# Shaping a minibinder against a sigma factor-like protein

The binder covers a mostly helical surface on a bacterial sigma factor-like helix-turn-helix DNA-binding protein, where phenylalanines, leucines and an isoleucine lie among negatively charged glutamates. The binder, 73 residues long, meets it with helices 1, 3 and 4.

Target sequence: HNLELAFEKETRLELFNRALSTLPFLQREAFIFQQEGFSLMEIAELTHESQETIKSRLRYARNHIKSKVGAQL

Starting binder: NKYFDSIERLYSLVQASDVEEEARRTLESLYEEGKRKKEAGASSSALITALREFLQALERLAPEALNGLAPSQ

Folding the sequences together gives this model.
Amino acid sequence: HNLELAFEKETRLELFNRALSTLPFLQREAFIFQQEGFSLMEIAELTHESQETIKSRLRYARNHIKSKVGAQL
Amino acid sequence: NKYFDSIERLYSLVQASDVEEEARRTLESLYEEGKRKKEAGASSSALITALREFLQALERLAPEALNGLAPSQ
Repeated sequence: HNLELAFEKETRLELFNRALSTLPFLQREAFIFQQEGFSLMEIAELTHESQETIKSRLRYARNHIKSKVGAQL
Repeated sequence: NKYFDSIERLYSLVQASDVEEEARRTLESLYEEGKRKKEAGASSSALITALREFLQALERLAPEALNGLAPSQ
């Protein structure tokens, strides 16, 4: 019981790490800044990009991670 | 300062990870440089640059430290 849950949690962490490593750099960067608590506007300023560009990068990153982590067995 | 606070949090992930010593020393050096800039009253622009450089080095030298960003389940 608990060993299977522990294994599933560890597998989930591995899928998350792989999803991060397989994101293109700019999408990964934006995602990490969002996790650090920066707003869309702040990330745009950090990266010298438009807010629309950052919004697109964050949408891509979240979908990518959800696809990789949510598909676990 | 929010930008240095982020450097500090990311560095704590490095300290919590089993990172190779050479990578740890390089990241420590970048952390200390950012700290010196903050203490000297550096502009937000300078601290933003320090944050981006720290994250880029972290991803290159010790990407496993980013495992600490995984949601706890």

Every structure and outcome here is predicted, and none is measured. Each mutant is built on the running best and compared with it, and all replacements are in the binder.

## The flanking helices and the target's Glu29

Binder Lys2 touches the target's Gly37 and Phe38 and forms a salt bridge with Glu42, while binder Leu66 and Asn67 meet target Ile32 and Asn17. What do K2W, L66I and N67Y do together?

The modelled interface deteriorates sharply, and the binder cannot be placed reliably. Lost polar contacts may contribute, but no single replacement can be blamed.

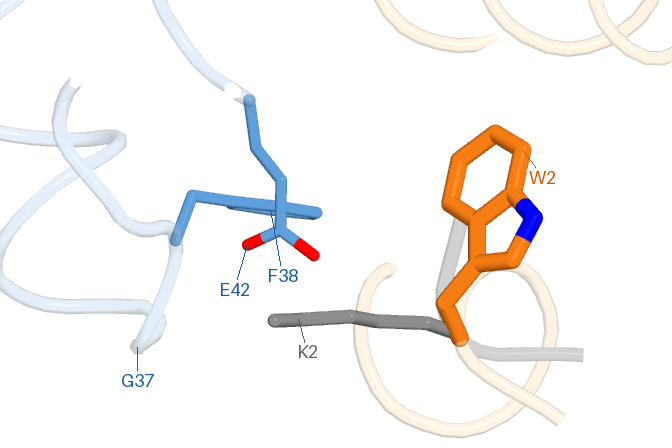
K2W, overlaid on the earlier pose, with the old side chain gray, the new one orange and target Gly37, Phe38 and Glu42 blue. Each close-up shows one of several predicted models, with close polar atoms joined by dashes; only those that persist from model to model count as bonds in the text.

Binder Arg52, in helix 3, pairs with the target's Glu29 and rests against Thr47. How does R52F fare?

The deterioration is large, leaving no dependable binding position. This design probably relies on arginine's charge and reach, which phenylalanine lacks.

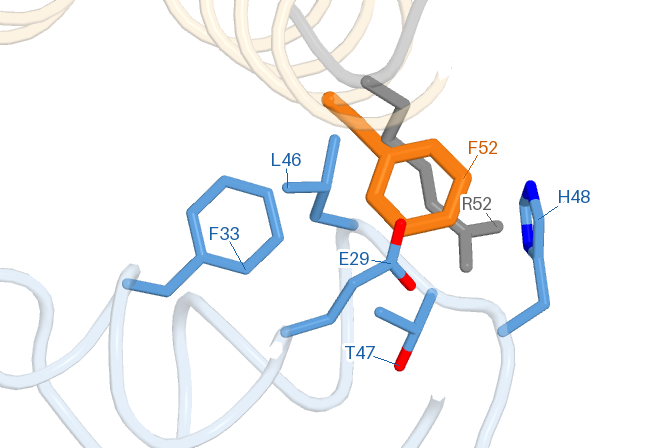
R52F beside target Glu29, Phe33 and Thr47.

Binder Arg9 and Arg52 form salt bridges with target Glu36 and Glu29, and binder Leu69 touches target Ile32. What follows from R9E, R52Y and L69Y?

The modelled interface deteriorates greatly and its geometry becomes uncertain. Removing both bridges while adding negative charge is a plausible cause.

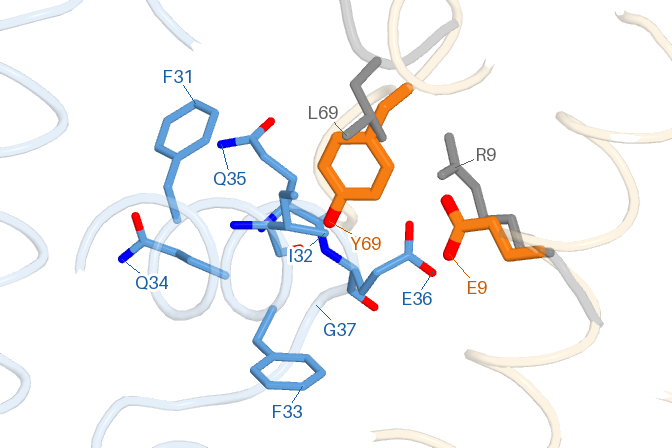
L69Y and R9E, overlaid on the earlier pose, near target Ile32 and Glu36.

Binder Tyr3 lies against the target's Phe38 and Leu46. What if Y3F joins K2Y and R52N, which alter the partners of target Glu42 and Glu29?

A severe deterioration follows, with no convincing placement. The missing salt bridges may matter, though their effects cannot be separated from that of Y3F.

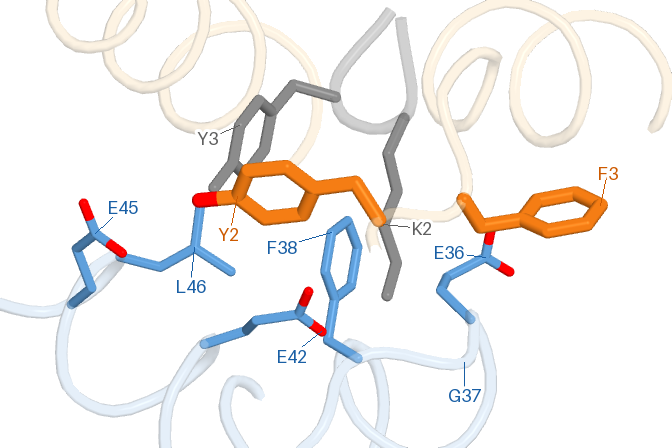
K2Y and Y3F, overlaid on the earlier pose, near target Phe38, Glu42 and Leu46.

In helix 4, binder Leu66 touches target Ile32. Does L66F make a difference?

The modelled interface holds about level, so the starting design remains the running best. The ring keeps target Ile32 and reaches Leu20, apparently fitting without adding much.

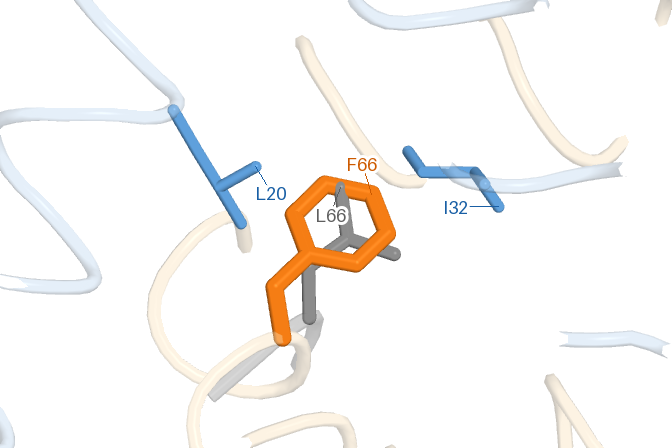
L66F with target Leu20 and Ile32.

## Around the target's Phe33, Phe38 and Leu46

Binder Ile48, in helix 3, leans on target Leu46. What comes of I48A?

The modelled interface improves greatly, and this mutant becomes the running best. Alanine still touches Leu46, and binder Arg52 now nestles against target Glu29 and Phe33, although binder Leu10 leaves target Glu36. The smaller side chain may let the helix seat more snugly.

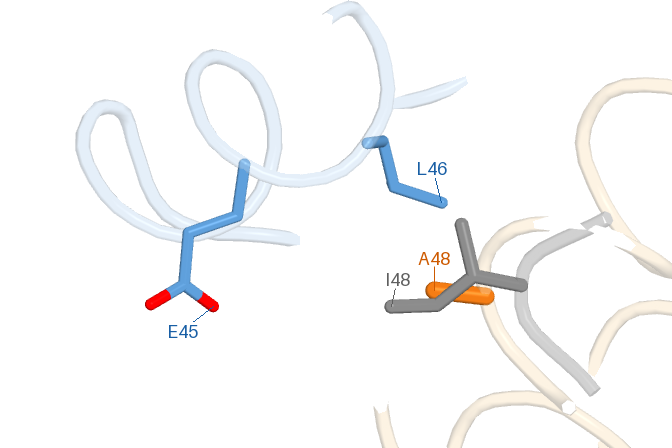
I48A beside target Glu45 and Leu46.

Binder Ser6 hydrogen-bonds to target Glu36 and touches Phe38, while binder Gln56 and Asn67 touch target Phe25 and Asn17. How do S6H, Q56S and N67Y fare?

Together they make the modelled interface deteriorate markedly. Binder His6 bonds to the backbone of target Glu36 instead, and binder Tyr67 adds target Ser21, but binder Ser56 has no stable partner. Losing the Phe25 contact could be part of the cost.

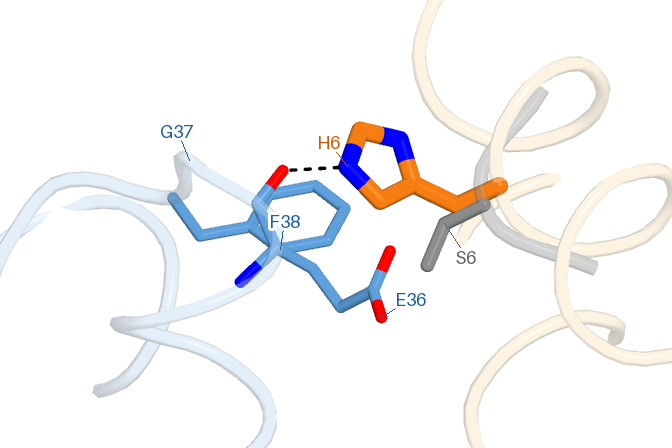
S6H with target Glu36, Gly37 and Phe38.

What happens when Y3L alone replaces the binder ring that spans target Phe38 and Leu46?

There is a large deterioration. Leucine keeps only Phe38, suggesting that this position needs enough size to reach both residues.

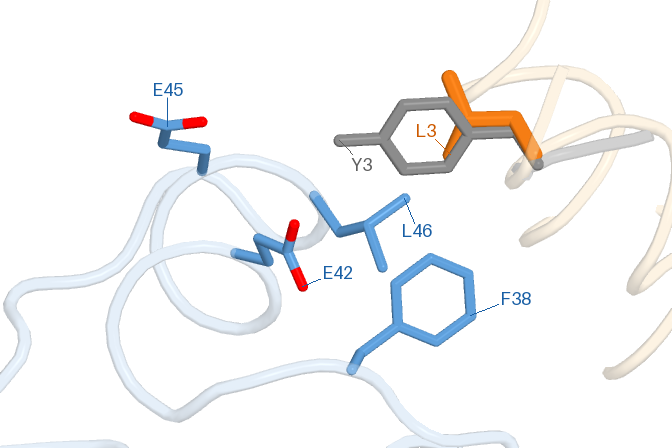
Y3L near target Phe38 and Leu46.

Binder Arg52 now pairs with target Glu29, lies against Phe33 and hydrogen-bonds to the Thr47 backbone. What does R52K do?

The modelled interface deteriorates. Lysine only grazes these residues, and binder Lys2 loses its bond to target Gly37. Positive charge alone seems unable to stand in for arginine's broad, hydrogen-bonding tip.

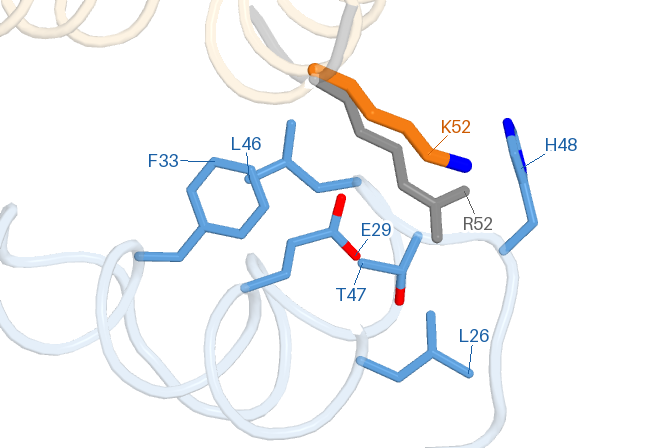
R52K among target Glu29, Phe33, Leu46 and Thr47.

Binder Ala48 touches target Leu46, and binder Leu55 covers target Glu29, Ile32 and Phe33. What if A48L and L55K accompany R52M, which replaces the arginine paired with Glu29?

The modelled interface deteriorates heavily and the binder shifts. Its Lys55 takes over the salt bridge but lets go of target Ile32, while its Leu48 and Met52 both touch target Leu46. Renewed bulk at 48 and disturbed hydrophobic packing may each contribute.

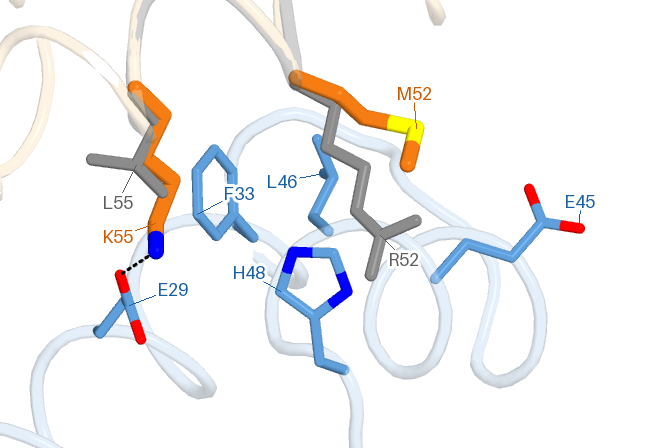
R52M and L55K near target Glu29, Phe33 and Leu46, with the old binder overlaid on the new pose.

## The margins of the interface

Binder Ser44, in helix 3, has no lasting contact with the target. What is the effect of S44E?

The modelled interface is essentially unchanged, and the replacement is not kept. Glutamate finds no partner either, which likely explains the result.

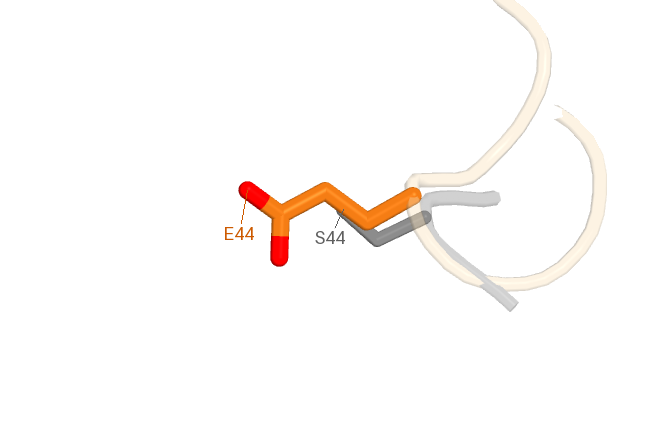
S44E, with no target residue near enough to draw.

Binder Glu53 and Leu61 also lack steady partners, whereas binder Pro71 rests on target Phe16. What do E53K, L61I and P71A bring?

The modelled interface improves, and all three are carried forward. Positions 53 and 61 stay out of steady contact, and the new alanine just brushes target Leu13. Binder Gln56 gains a hydrogen bond to target Glu29, and binder Ala70 settles on Phe16. The benefit may be indirect and cannot be assigned to one replacement.

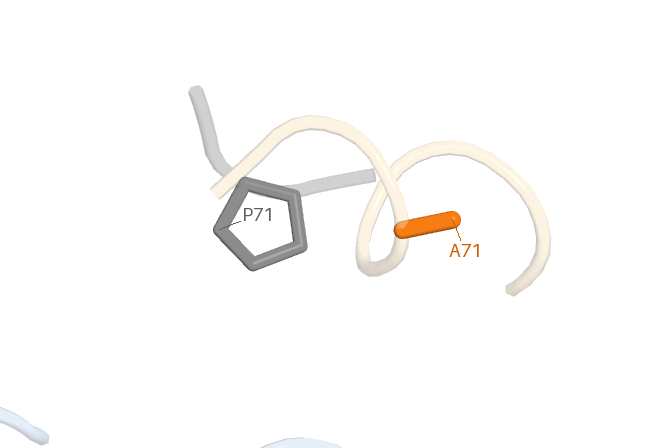
P71A, with the old binder overlaid on the new pose and no target residue close enough to show.

## From the target's Phe38 across to Phe25

How does the design respond to Y3D, at the binder tyrosine resting on target Phe38 and Leu46?

Its modelled interface deteriorates steeply. Aspartate sits near the like charge of target Glu36, the binder moves, and its Arg9 loses the salt bridge to that glutamate. As with leucine, the missing ring probably matters, here compounded by repulsion.

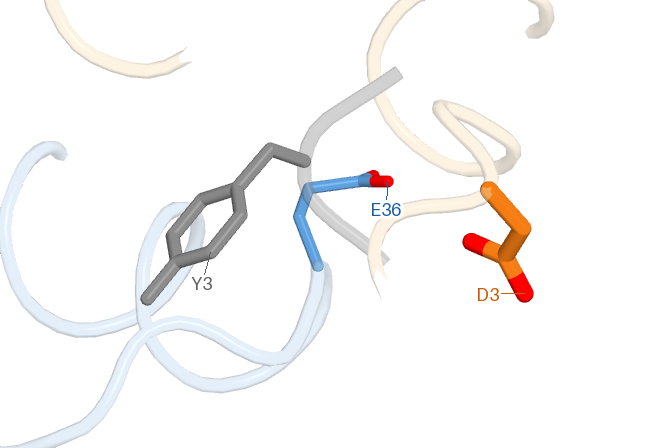
Y3D and target Glu36, with the old binder overlaid on the new pose.

Binder Arg52 pairs with target Glu29, binder Leu66 touches target Ile32, and the binder's terminal Gln73 skims target Gln35. What results from R52E, L66I and Q73H?

The modelled interface deteriorates by a wide margin. Isoleucine keeps Ile32 and histidine bonds to Gln35, but the new glutamate lies near Glu29, which also loses its bond to binder Gln56. Repulsion in this setting is a plausible, unisolated cause.

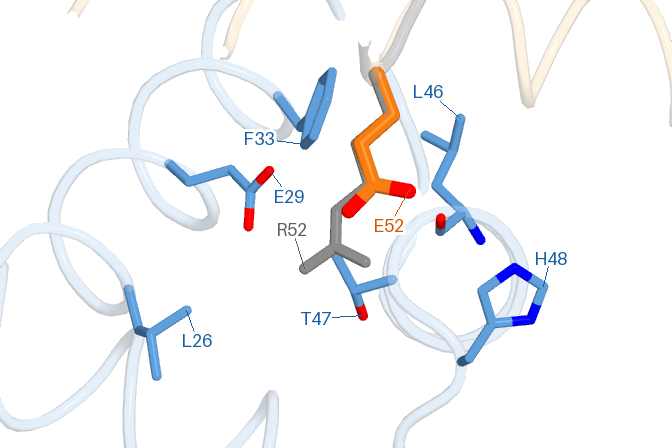
R52E near target Glu29, Phe33 and Thr47.

Binder Leu55 sits over target Glu29, Ile32 and Phe33. Where does L55M lead?

It leads to a large deterioration. Methionine trades target Ile32 for Phe25, and although helix 4 gains contacts, binder Lys2, Arg9 and Gln56 lose hydrogen bonds. Leucine's branched shape seems to suit this spot.

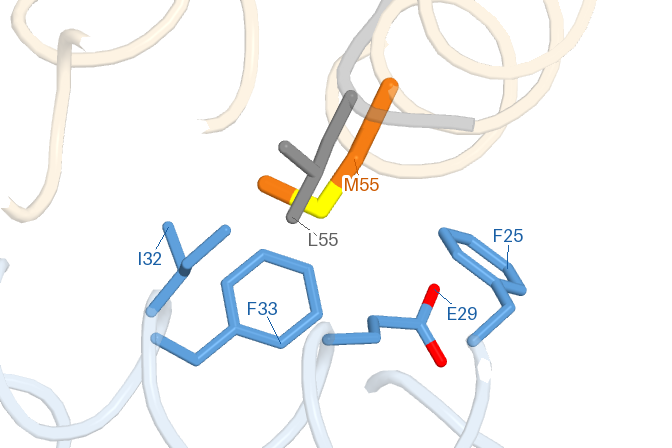
L55M with target Phe25, Glu29, Ile32 and Phe33.

Binder Glu59 touches target Phe25 and forms a salt bridge with Arg28, close to Glu29. What does E59I change?

The modelled interface improves, giving a new running best. Isoleucine lies against target Phe25, Arg28, Glu29 and Ile32, and binder Leu69 reaches target Gln35. Broader packing and relief from repulsion probably outweigh the lost bridge.

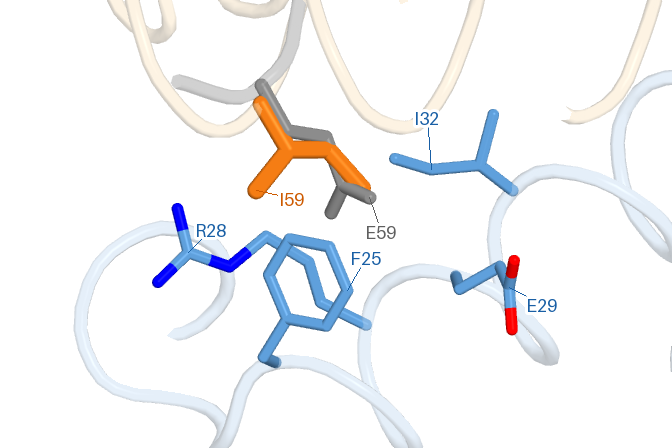
E59I among target Phe25, Arg28, Glu29 and Ile32.

Binder Lys2 and Arg52 pair with target Glu42 and Glu29, and binder Ala70 touches target Phe16. How do K2R, R52E and A70R fare together?

The modelled interface stays about the same, and none is kept. Both new arginines preserve their predecessors' contacts, while the glutamate lies against target Glu29, Phe33 and Thr47 despite the like charge. The contacts do not explain why R52E is tolerated here. The earlier removal of binder Glu59, or the added arginines, might compensate.

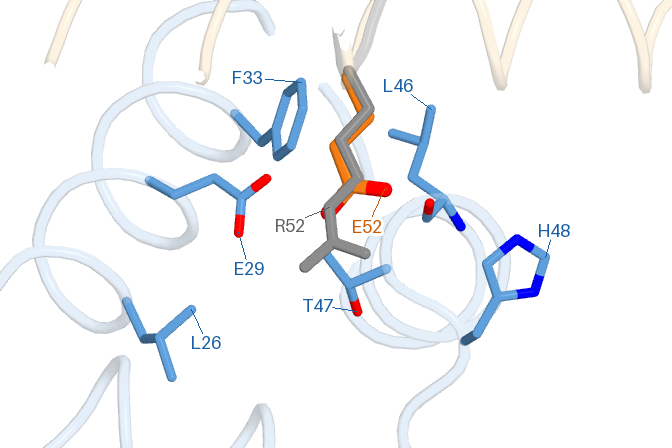
R52E beside target Glu29, Phe33, Leu46 and Thr47.

## The whole interface

The overall best design carries I48A, E53K, E59I, L61I and P71A, and its modelled interface is confidently predicted and greatly improved over the start.

Its sequence: NKYFDSIERLYSLVQASDVEEEARRTLESLYEEGKRKKEAGASSSALATALRKFLQALIRIAPEALNGLAASQ

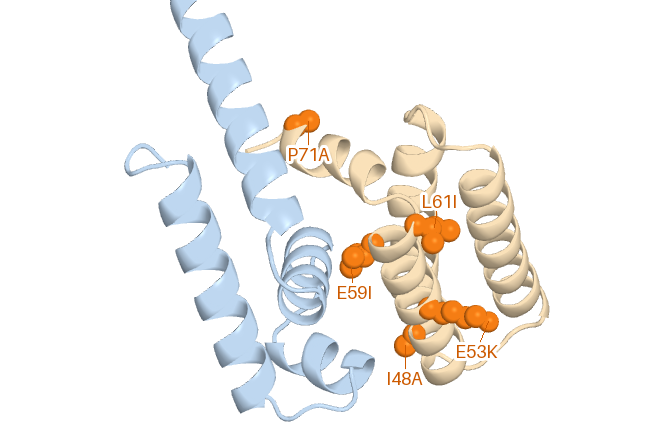
The final complex, with the target pale blue, the binder pale orange and side chains that differ from the start as orange spheres.

On binder helix 1, the predictions favor tyrosine at 3, spanning target Phe38 and Leu46, over leucine or aspartate. The best design also keeps positive residues at 2 and 9 facing target Glu42 and Glu36, and serine at 6, though none of these is tested alone.

On helix 3, they favor a small residue at 48, leucine at 55 and hydrophobic isoleucine at 59, alongside binder Leu51 on target Phe33 and Phe38. Arginine is the safest choice at 52, although one combination does about as well without it. Helix 4 supplies nonpolar contacts to target Phe16 and Ile32, with no evident gain from a larger residue at 66.

The predictions argue against bulk at 48, uncompensated negative charge near target Glu29 or Glu36, and assuming that similar side chains, such as arginine and lysine or leucine and methionine, are interchangeable.